The site on this target, a MerR-family transcriptional regulator from Conexibacter, posed a problem of mixed chemistry. Its helices and adjoining loops set leucines close beside arginines and acidic residues, so a binder had to cover nonpolar surface while accommodating charges of both signs.

The target sequence was: MSAPTRTRIAALVVPPPAEQLPLDAVARRAGLHPELVRRLVALGALEPIAGTRAAPRFSTETASRLTLMLRLRRDLGLNWAGALLALDLLDRIETLQARLARYEHPTDRGR

The starting design, an antibody Fv, was: VH: DVQLQESGPSLVKPSQTLSLTCSVTGDSGTVNFWSWIRKFPGNRLEYMGYVNDEGIINYNPSLKSRISITRDTSKNQYYLDLNSVTTEDTATYYCANDNSGYWGQGTLVTVSA VL: DIVLTQSPATLSVTPGNSVSLSCRASQSIRIFLHWYQQKSHESPRLLIKFARLLQSGIPSRFSGSGSGTDFTLSINSVETEDFGMYFCQQSFSDNDTFGGGTKLEIK

Co-folded model of the target and the binder:
């Protein structure tokens, strides 16, 4: 008795389109004036995922990044540039740690 | 160093607005976030929200319809207003400067008929 | 809301010994975890920001470690002034939350 061979779907999963937030929604979630969010976009600190220059659209991940930059500002006293740099470095560290973990534990098949 | 002191009533009746003042003295630096935190009986802490000197505001979603935090830089004070209180709002209220990590002494507010 | 679970709830220790206090998050909060001490009748005192950054004026016997979901506050050679409550706080989400606390008491 064997279950029918079910081809494991390869991990080529196309993620669903990210939820798209208008600028006002991003500002509201972060407790910021929309003008400040617009300045952060102009400075390259936030990157829209869709829309036009006049009506940019953002991912929920982008809104979450803004929250984290605010925490870095709040708790470390960083300016916006410092918060952006710090968060970018933290993201890079996390990526490298994930890659390192794959080399140290490529397959864990306890028998 | 920065020093903070809460002031306001110790007793508030249900359905009224709880209003507290935090007076700030000393050197707080250039990037400041001014927050309110409360501690319920039984040692549960709740972050209520903040305002900073640039007008950035964040409120705890569970309080969003009832809370207002405002800043008066000319008096070096900031304020908490919590509307429509119930006995469940009885707590010790602290003001804090988040970037320095300094808290006030706390003020116990009892909500009782 | 992100739940922070502190364990143990109470930790009894003889001065001079070392202890570790645990804070576990219900989801990854990366390094956005802070530690406070509160002694009886005092305000909370910030010890550590961002998992491991010891604050000015805090003795070096305090240290923090961890990332993701599991965090530890360590006190090397506990002194009598260290007894009290210890809380962790996360700042990862839009709604900061605190753990329920660990009471450090004399054995």
């Amino acid at each position: 008795m064997s279950a029918p061979t079910r081809t494991r779907i390869a991990a080529l999963v196309v993620p669903p389109p990210a939820e798209q937030l208008p600028l006002d929604a991003v500002a509201r979630r972060a407790g910021l004036h929309p003008e400040l969010v617009r300045r952060l976009v102009a400075l390259g600190a936030l990157e829209p995922i869709a829309g036009t220059r006049a009506a940019p659209r953002f991912s929920t991940e982008t809104a979450s990044r803004l929250t984290l930059m605010l925490r870095l500002r709040r708790d470390l006293g960083l300016n916006w540039a410092g918060a952006l740099l710090a968060l970018d470095l933290l993201d890079r560290i996390e990526t490298l740690q994930a890659r390192l973990a794959r080399y140290e534990h490529p397959t864990d098949r306890g028998r | 160093d920065v020093q903070l002191q809460e002031s306001g009533p110790s007793l508030v009746k249900p359905s009224q607005t709880l209003s507290l003042t935090c007076s700030v003295t000393g050197d707080s630096g250039t990037v400041n976030f001014w927050s309110w935190i409360r501690k319920f009986p039984g040692n549960r802490l709740e972050y209520m929200g903040y305002v900073n000197d640039e007008g950035i505001i964040n409120y705890n979603p569970s309080l969003k319809s009832r809370i207002s935090i405002t800043r008066d830089t000319s008096k070096n004070q900031y304020y908490l207003d919590l509307n429509s209180v119930t006995t469940e709002d009885t707590a010790t209220y602290y003001c804090a400067n988040d970037n320095s990590g300094y808290w006030g002494q706390g003020t116990l507010v009892t909500v009782s008929a | 809301d992100i739940v922070l679970t502190q364990s143990p709830a109470t930790l009894s220790v003889t001065p001079g010994n070392s202890v570790s206090l645990s804070c576990r998050a219900s989801q990854s909060i990366r390094i956005f975890l802070h530690w406070y001490q509160q002694k009886s009748h005092e305000s909370p005192r910030l010890l550590i920001k961002f998992a491991r950054l010891l604050q000015s004026g805090i003795p070096s016997r305090f240290s923090g470690s961890g990332s993701g979901t599991d965090f530890t506050l360590s006190i090397n050679s506990v002194e009598t002034e260290d007894f009290g409550m210890y809380f962790c706080q996360q700042s990862f989400s839009d709604n900061d939350t605190f753990g329920g606390g660990t009471k450090l008491e004399i054995k």

Binder residues carry the prefix H: or L: for the heavy or light chain, numbered sequentially along each chain rather than by an antibody convention, and unprefixed residues belong to the target. All structures and outcomes were computed, and none was measured in an assay.

## Candidate 1: H:Phe33 and L:Asp96

The edits H:Phe33→Gln and L:Asp96→Gln were made together. The phenylalanine, in CDR-H1, had rested against Arg73 and Arg74, while the aspartate, in CDR-L3, had formed salt bridges with Arg71 and Arg74. In brief, the predicted result was far worse. No reliable binding geometry emerged, and although the pair had removed both an aromatic surface and a negative charge from around Arg74, this candidate could not separate their effects.

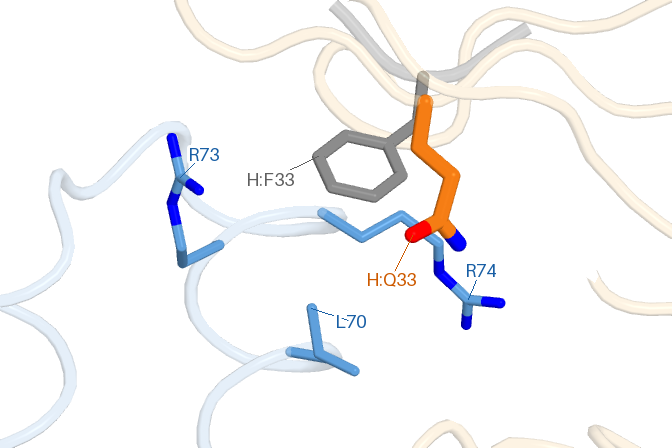
H:Phe33→Gln, laid onto the earlier design's pose beside Leu70, Arg73 and Arg74, with the old side chain gray, the new one orange and target residues blue. These views use one predicted model apiece and draw its polar contacts as dashes; the text goes by what most predictions agree on, which may be fewer bonds.

## Candidate 2: H:Asn99

H:Asn99→Thr changed a CDR-H3 residue whose backbone was hydrogen-bonded to that of Arg74. Swapped into the best design so far, still the starting one, it did not appreciably alter predicted binding. Threonine kept that bond and added another to the Arg74 backbone. The main-chain contact, available to either residue, was probably what mattered, and the edit was not retained.

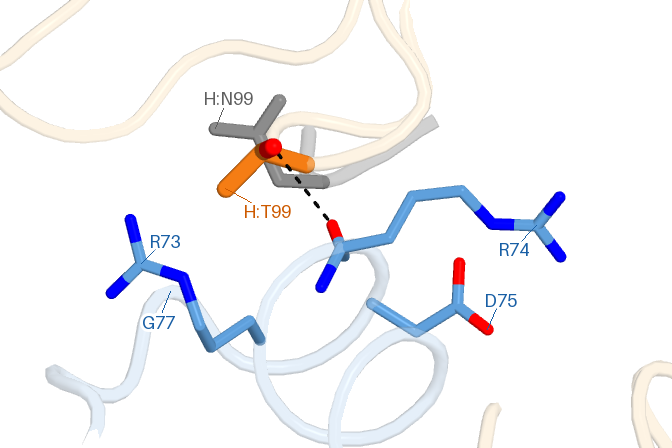
H:Asn99→Thr with Arg73, Arg74, Asp75 and Gly77.

## Candidate 3: L:Asp96

L:Asp96→Gln was next made alone, replacing the salt-bridge partner of Arg71 and Arg74. Introduced into the starting design, it was a severe setback for modelled binding. The complex could not be placed with confidence. Glutamine can hydrogen-bond but is longer and uncharged, which suggested that these arginines needed a well-positioned carboxylate. This edit alone was enough to produce a loss like that of candidate 1.

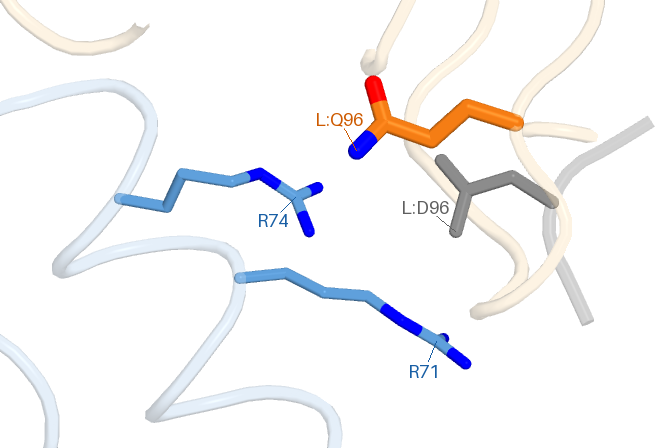
L:Asp96→Gln with Arg71 and Arg74.

## Candidate 4: H:Ile57

H:Ile57→Lys altered a CDR-H2 residue that met Gly31 through a hydrogen bond between backbones. The edit was predicted to make the binder neither tighter nor looser. The bond survived, as expected of a contact that does not use the side chain. Elsewhere, L:Asp94 gained a salt bridge with Arg29 to no evident benefit, and the starting design was kept.

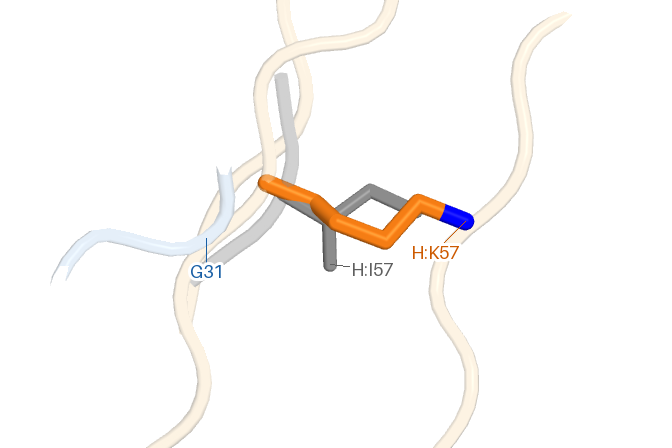
H:Ile57→Lys with Gly31.

## Candidate 5: H:Phe33

H:Phe33→Leu put an aliphatic side chain in place of the ring that lay against Arg73 and Arg74. It greatly weakened predicted binding, leaving no dependable model of the complex. Hydrophobicity alone was apparently insufficient. A flat aromatic face can lie along arginine side chains and interact with their positive charge in a way that branched leucine cannot.

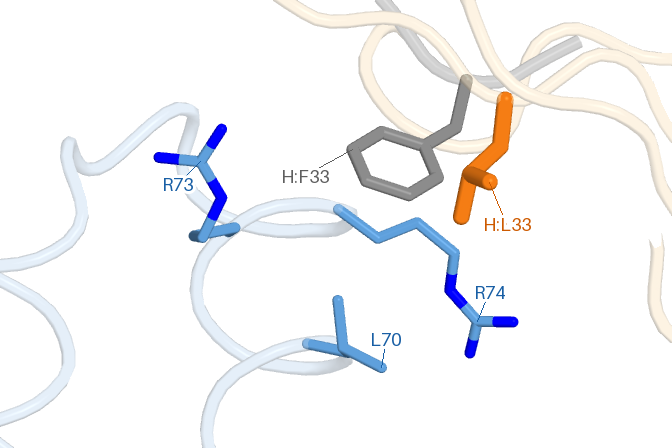
H:Phe33→Leu with Leu70, Arg73 and Arg74.

## Candidate 6: L:Ser91

L:Ser91→Ala removed the hydroxyl from a CDR-L3 residue that had leaned on Arg71 and hydrogen-bonded to it through the binder's backbone. Evaluated against the target, the variant showed a gain in computed affinity and became the best design so far. Alanine only grazed Arg71, Arg74 and Asp75, but L:His34 now touched Asp75 and formed a hydrogen bond with it. The benefit may therefore have been indirect, with the smaller residue letting a neighbor engage the target.

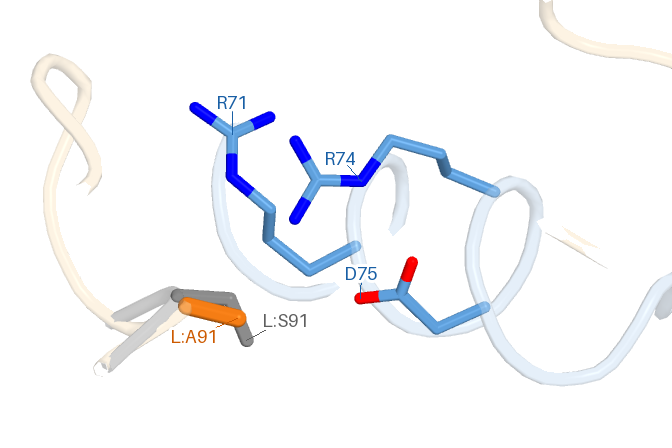
L:Ser91→Ala with Arg71, Arg74 and Asp75.

## Candidate 7: H:Val31 and H:Gly55

H:Val31→Thr, at a CDR-H1 position touching Gly77, was combined with H:Gly55→His, at a CDR-H2 position with no persistent target contact. In a word, the prediction was neutral. Threonine, similar in shape to valine, brushed Arg73 and Gly77, and histidine found no lasting partner. Both positions seemed peripheral, and neither edit was carried forward.

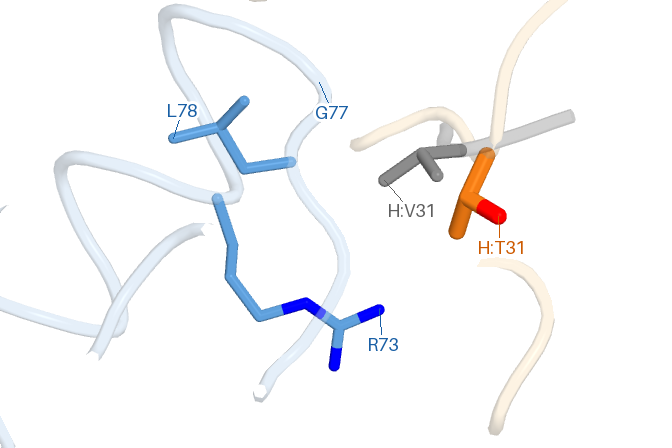
H:Val31→Thr with Arg73, Gly77 and Leu78.

## Candidate 8: H:Asp98 and L:Asp94

H:Asp98→Gly and L:Asp94→Leu each removed a negative charge. The CDR-H3 aspartate had lain against Arg74 but close to the like-charged Asp75, and the CDR-L3 aspartate had hydrogen-bonded to Thr67 and, through its backbone, to Arg71. Placed in the best design so far, the pair boosted predicted binding, and both edits were carried forward.

Glycine made only fleeting contact with Arg74 and Asp75, while leucine settled against Thr67 and kept the backbone bond. New packing also appeared between H:Val31 and Arg73, H:Phe33 and Leu70, and L:Ala91 and Arg71. Relief of repulsion near Asp75 was a plausible cause, but neither edit could be credited alone.

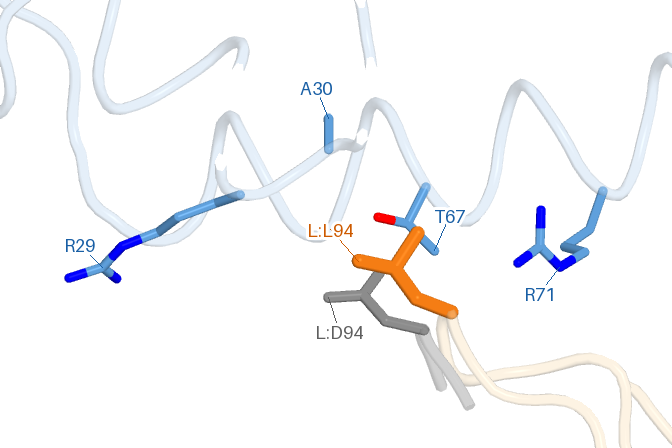
L:Asp94→Leu with Arg29, Ala30, Thr67 and Arg71.

## Candidate 9: H:Asn58 and L:Phe92

H:Asn58→Gly trimmed a CDR-H2 residue that scarcely reached Arg71, and L:Phe92→Tyr added a hydroxyl to a CDR-L3 ring resting on Leu68. Introduced together, they were a neutral change for modelled binding and were not kept. Glycine had no stable contact, while tyrosine still covered Leu68, presumably because the ring was preserved. H:Tyr47 gained packing with Arg74, whereas H:Val31 lost its packing with Arg73 and H:Tyr50 its hydrogen bond to Arg71.

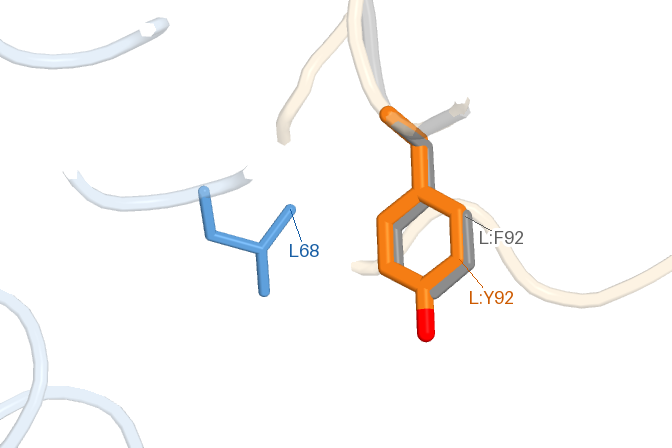
L:Phe92→Tyr with Leu68.

## Candidate 10: L:Phe50

L:Phe50→Gly deleted a CDR-L2 ring that had covered Leu72, Asp75 and Leu76. The edit was predicted to make a looser binder than the best design so far. Glycine held no consistent contact, and the H:Val31–Arg73, H:Tyr50–Arg71 and L:Leu94–Thr67 contacts also lapsed. The likeliest explanation was that the nonpolar surface of Leu72 and Leu76 had lost its cover.

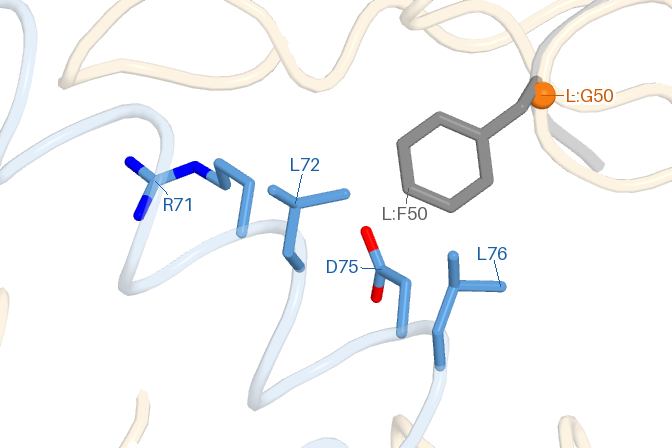
L:Phe50→Gly with Arg71, Leu72, Asp75 and Leu76.

## Candidate 11: H:Phe33 and L:Ser93

H:Phe33→Tyr was paired with L:Ser93→Tyr. The phenylalanine by now touched Leu70 as well as Arg73 and Arg74, and the CDR-L3 serine bonded to Arg71 through its own backbone. The pair sharply weakened predicted binding.

H:Tyr33 stayed on the arginines but lost Leu70, while L:Tyr93 kept the backbone bond. The H:Val31–Arg73, H:Tyr50–Arg71 and L:Ala91–Arg71 contacts disappeared. A hydroxyl may have fitted poorly near Leu70, or the added bulk at L:93 may have disturbed its loop, and the two possibilities were not separated.

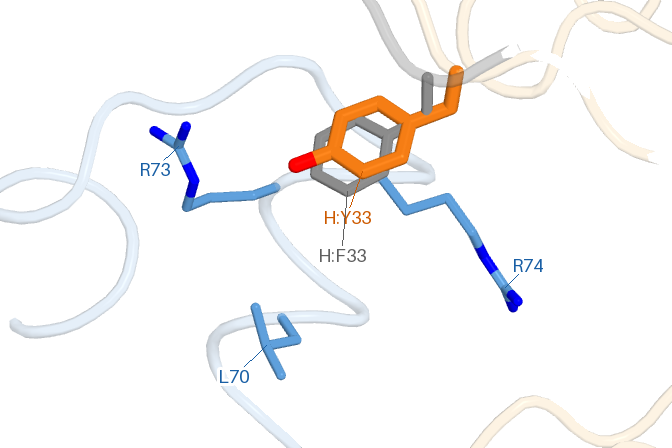
H:Phe33→Tyr with Leu70, Arg73 and Arg74.

## Candidate 12: L:Arg30 and L:Ser93

L:Arg30→Asp and L:Ser93→Asp introduced two carboxylates. The CDR-L1 arginine had formed salt bridges with Asp91 and Glu94 and lain against Leu68 and Glu94, while the serine supplied its backbone bond to Arg71. Assessed against the target, the variant showed a large loss in computed affinity.

L:Asp30 lost the salt bridges and sat near the like charge of Glu94, whereas L:Asp93 retained the backbone bond. The H:Tyr50–Arg71 and H:Ile56–Leu32 contacts were also lost. Charge reversal opposite an acidic patch was the more obvious explanation, although a contribution from L:Asp93 could not be excluded.

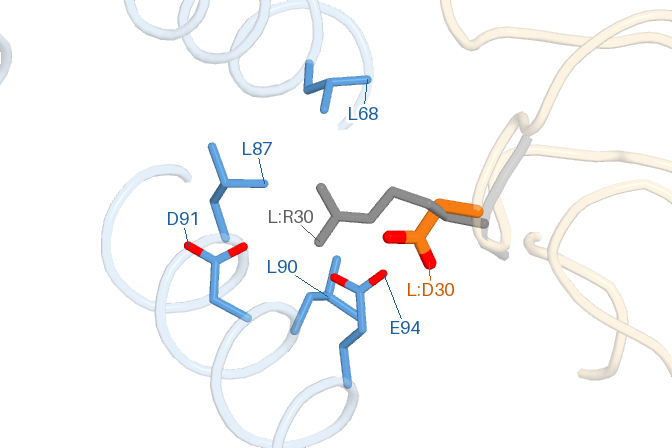
L:Arg30→Asp with Leu68, Leu87, Leu90, Asp91 and Glu94.

## Candidate 13: H:Glu54 and L:Ala91

H:Glu54→Ser shortened a CDR-H2 residue that had formed a salt bridge with Arg73 and a hydrogen bond with Trp80, and L:Ala91→Phe enlarged one that sat against Arg71. Summed up, the predicted outcome was much worse. No trustworthy arrangement of the complex was found. Loss of the ion pair, crowding where alanine had outperformed serine, or both could have been responsible.

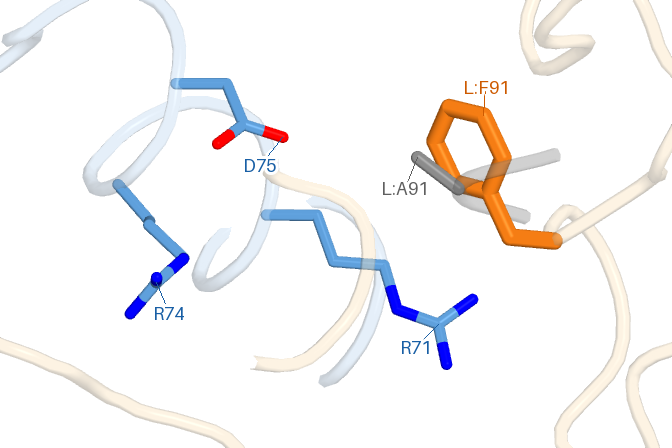
L:Ala91→Phe with Arg71, Arg74 and Asp75.

## Candidate 14: L:Ser93

L:Ser93→Asn was made alone, at the residue whose backbone bonded to Arg71. Swapped into the best design so far, it left predicted binding about the same and was not adopted. The bond persisted, as it had with tyrosine and aspartate. A small neutral side chain was evidently tolerated, though this did not establish that a bulky or charged one would be.

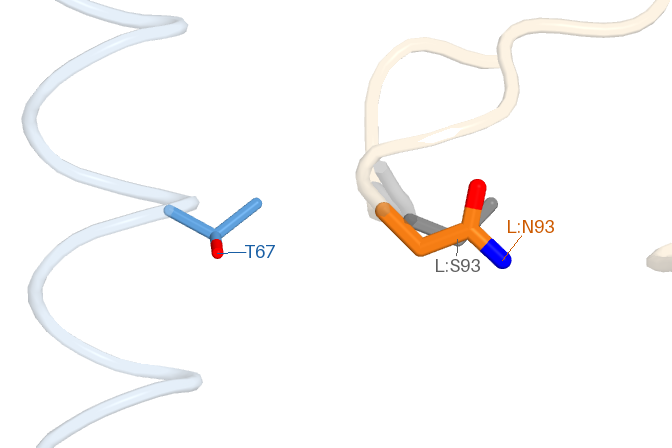
L:Ser93→Asn with Thr67.

## Candidate 15: L:Phe92

L:Phe92→Tyr, at the ring resting on Leu68, was now examined without its earlier partner. It was a neutral change for modelled binding and was not retained. Tyrosine maintained the Leu68 contact, suggesting that either ring served. The H:Val31–Arg73, H:Tyr50–Arg71 and H:Ile56–Leu32 contacts vanished without evident cost, so their disappearance from weaker candidates probably explained little.

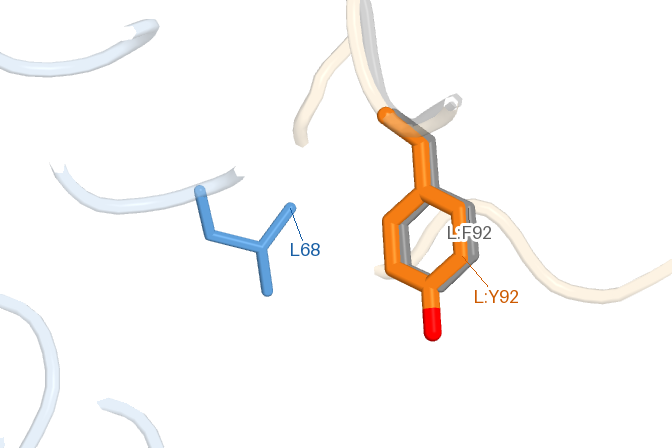
L:Phe92→Tyr with Leu68.

## Candidate 16: L:Leu94

L:Leu94→Ser replaced the leucine that lay against Thr67 and bonded to Arg71 through its backbone. The resulting binder was predicted to be neither tighter nor looser, and the edit was not kept. Serine preserved the bond but lost the Thr67 packing, and H:Val31 again left Arg73. The gain in candidate 8 therefore probably owed less to leucine itself than to the removal of one or both aspartates.

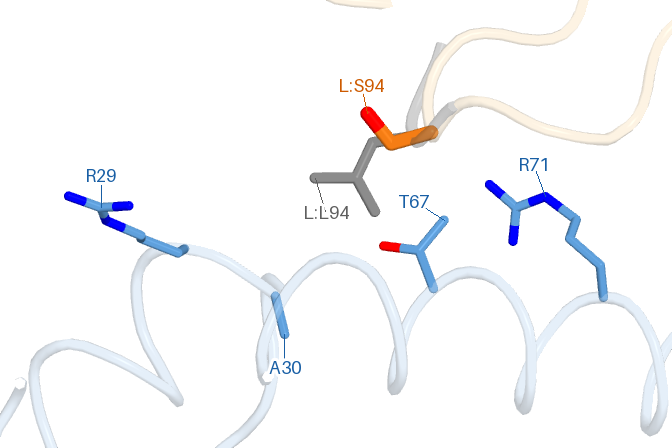
L:Leu94→Ser with Arg29, Ala30, Thr67 and Arg71.

## The resulting design and the demands of the site

The best design overall was candidate 8, which carried L:Ser91→Ala, H:Asp98→Gly and L:Asp94→Leu. It was predicted to bind better than the starting design, and its interface was modelled with confidence.

Its sequence was: VH: DVQLQESGPSLVKPSQTLSLTCSVTGDSGTVNFWSWIRKFPGNRLEYMGYVNDEGIINYNPSLKSRISITRDTSKNQYYLDLNSVTTEDTATYYCANGNSGYWGQGTLVTVSA VL: DIVLTQSPATLSVTPGNSVSLSCRASQSIRIFLHWYQQKSHESPRLLIKFARLLQSGIPSRFSGSGSGTDFTLSINSVETEDFGMYFCQQAFSLNDTFGGGTKLEIK

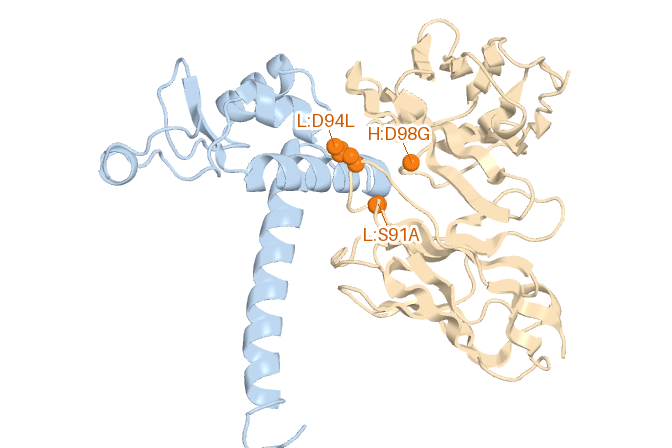
The whole final complex, with the target pale blue, the binder pale orange and the side chains that differ from the start shown as orange spheres.

The predictions favored an interface built around Arg71, Arg73 and Arg74. The clearest preferences were for aspartate at L:96, pairing with Arg71 and Arg74, phenylalanine at H:33, against Leu70, Arg73 and Arg74, and a large nonpolar side chain such as phenylalanine at L:50, over Leu72 and Leu76. Alanine was preferred to serine at L:91, and either phenylalanine or tyrosine suited L:92. Paired edits gave less direct support for a positive charge at L:30, facing Asp91 and Glu94, and a carboxylate at H:54, facing Arg73. Positions that bonded through the backbone, namely H:57, H:99, L:93 and L:94, each tolerated at least one substitution.

The predictions argued against neutralizing L:Asp96 or removing the rings at H:33 and L:50 and, more tentatively, against bulk at L:91 and acidic side chains beside Asp75 or Glu94. On this mixed surface they favored charges placed directly opposite their complements, with nonpolar cover over the leucines between them.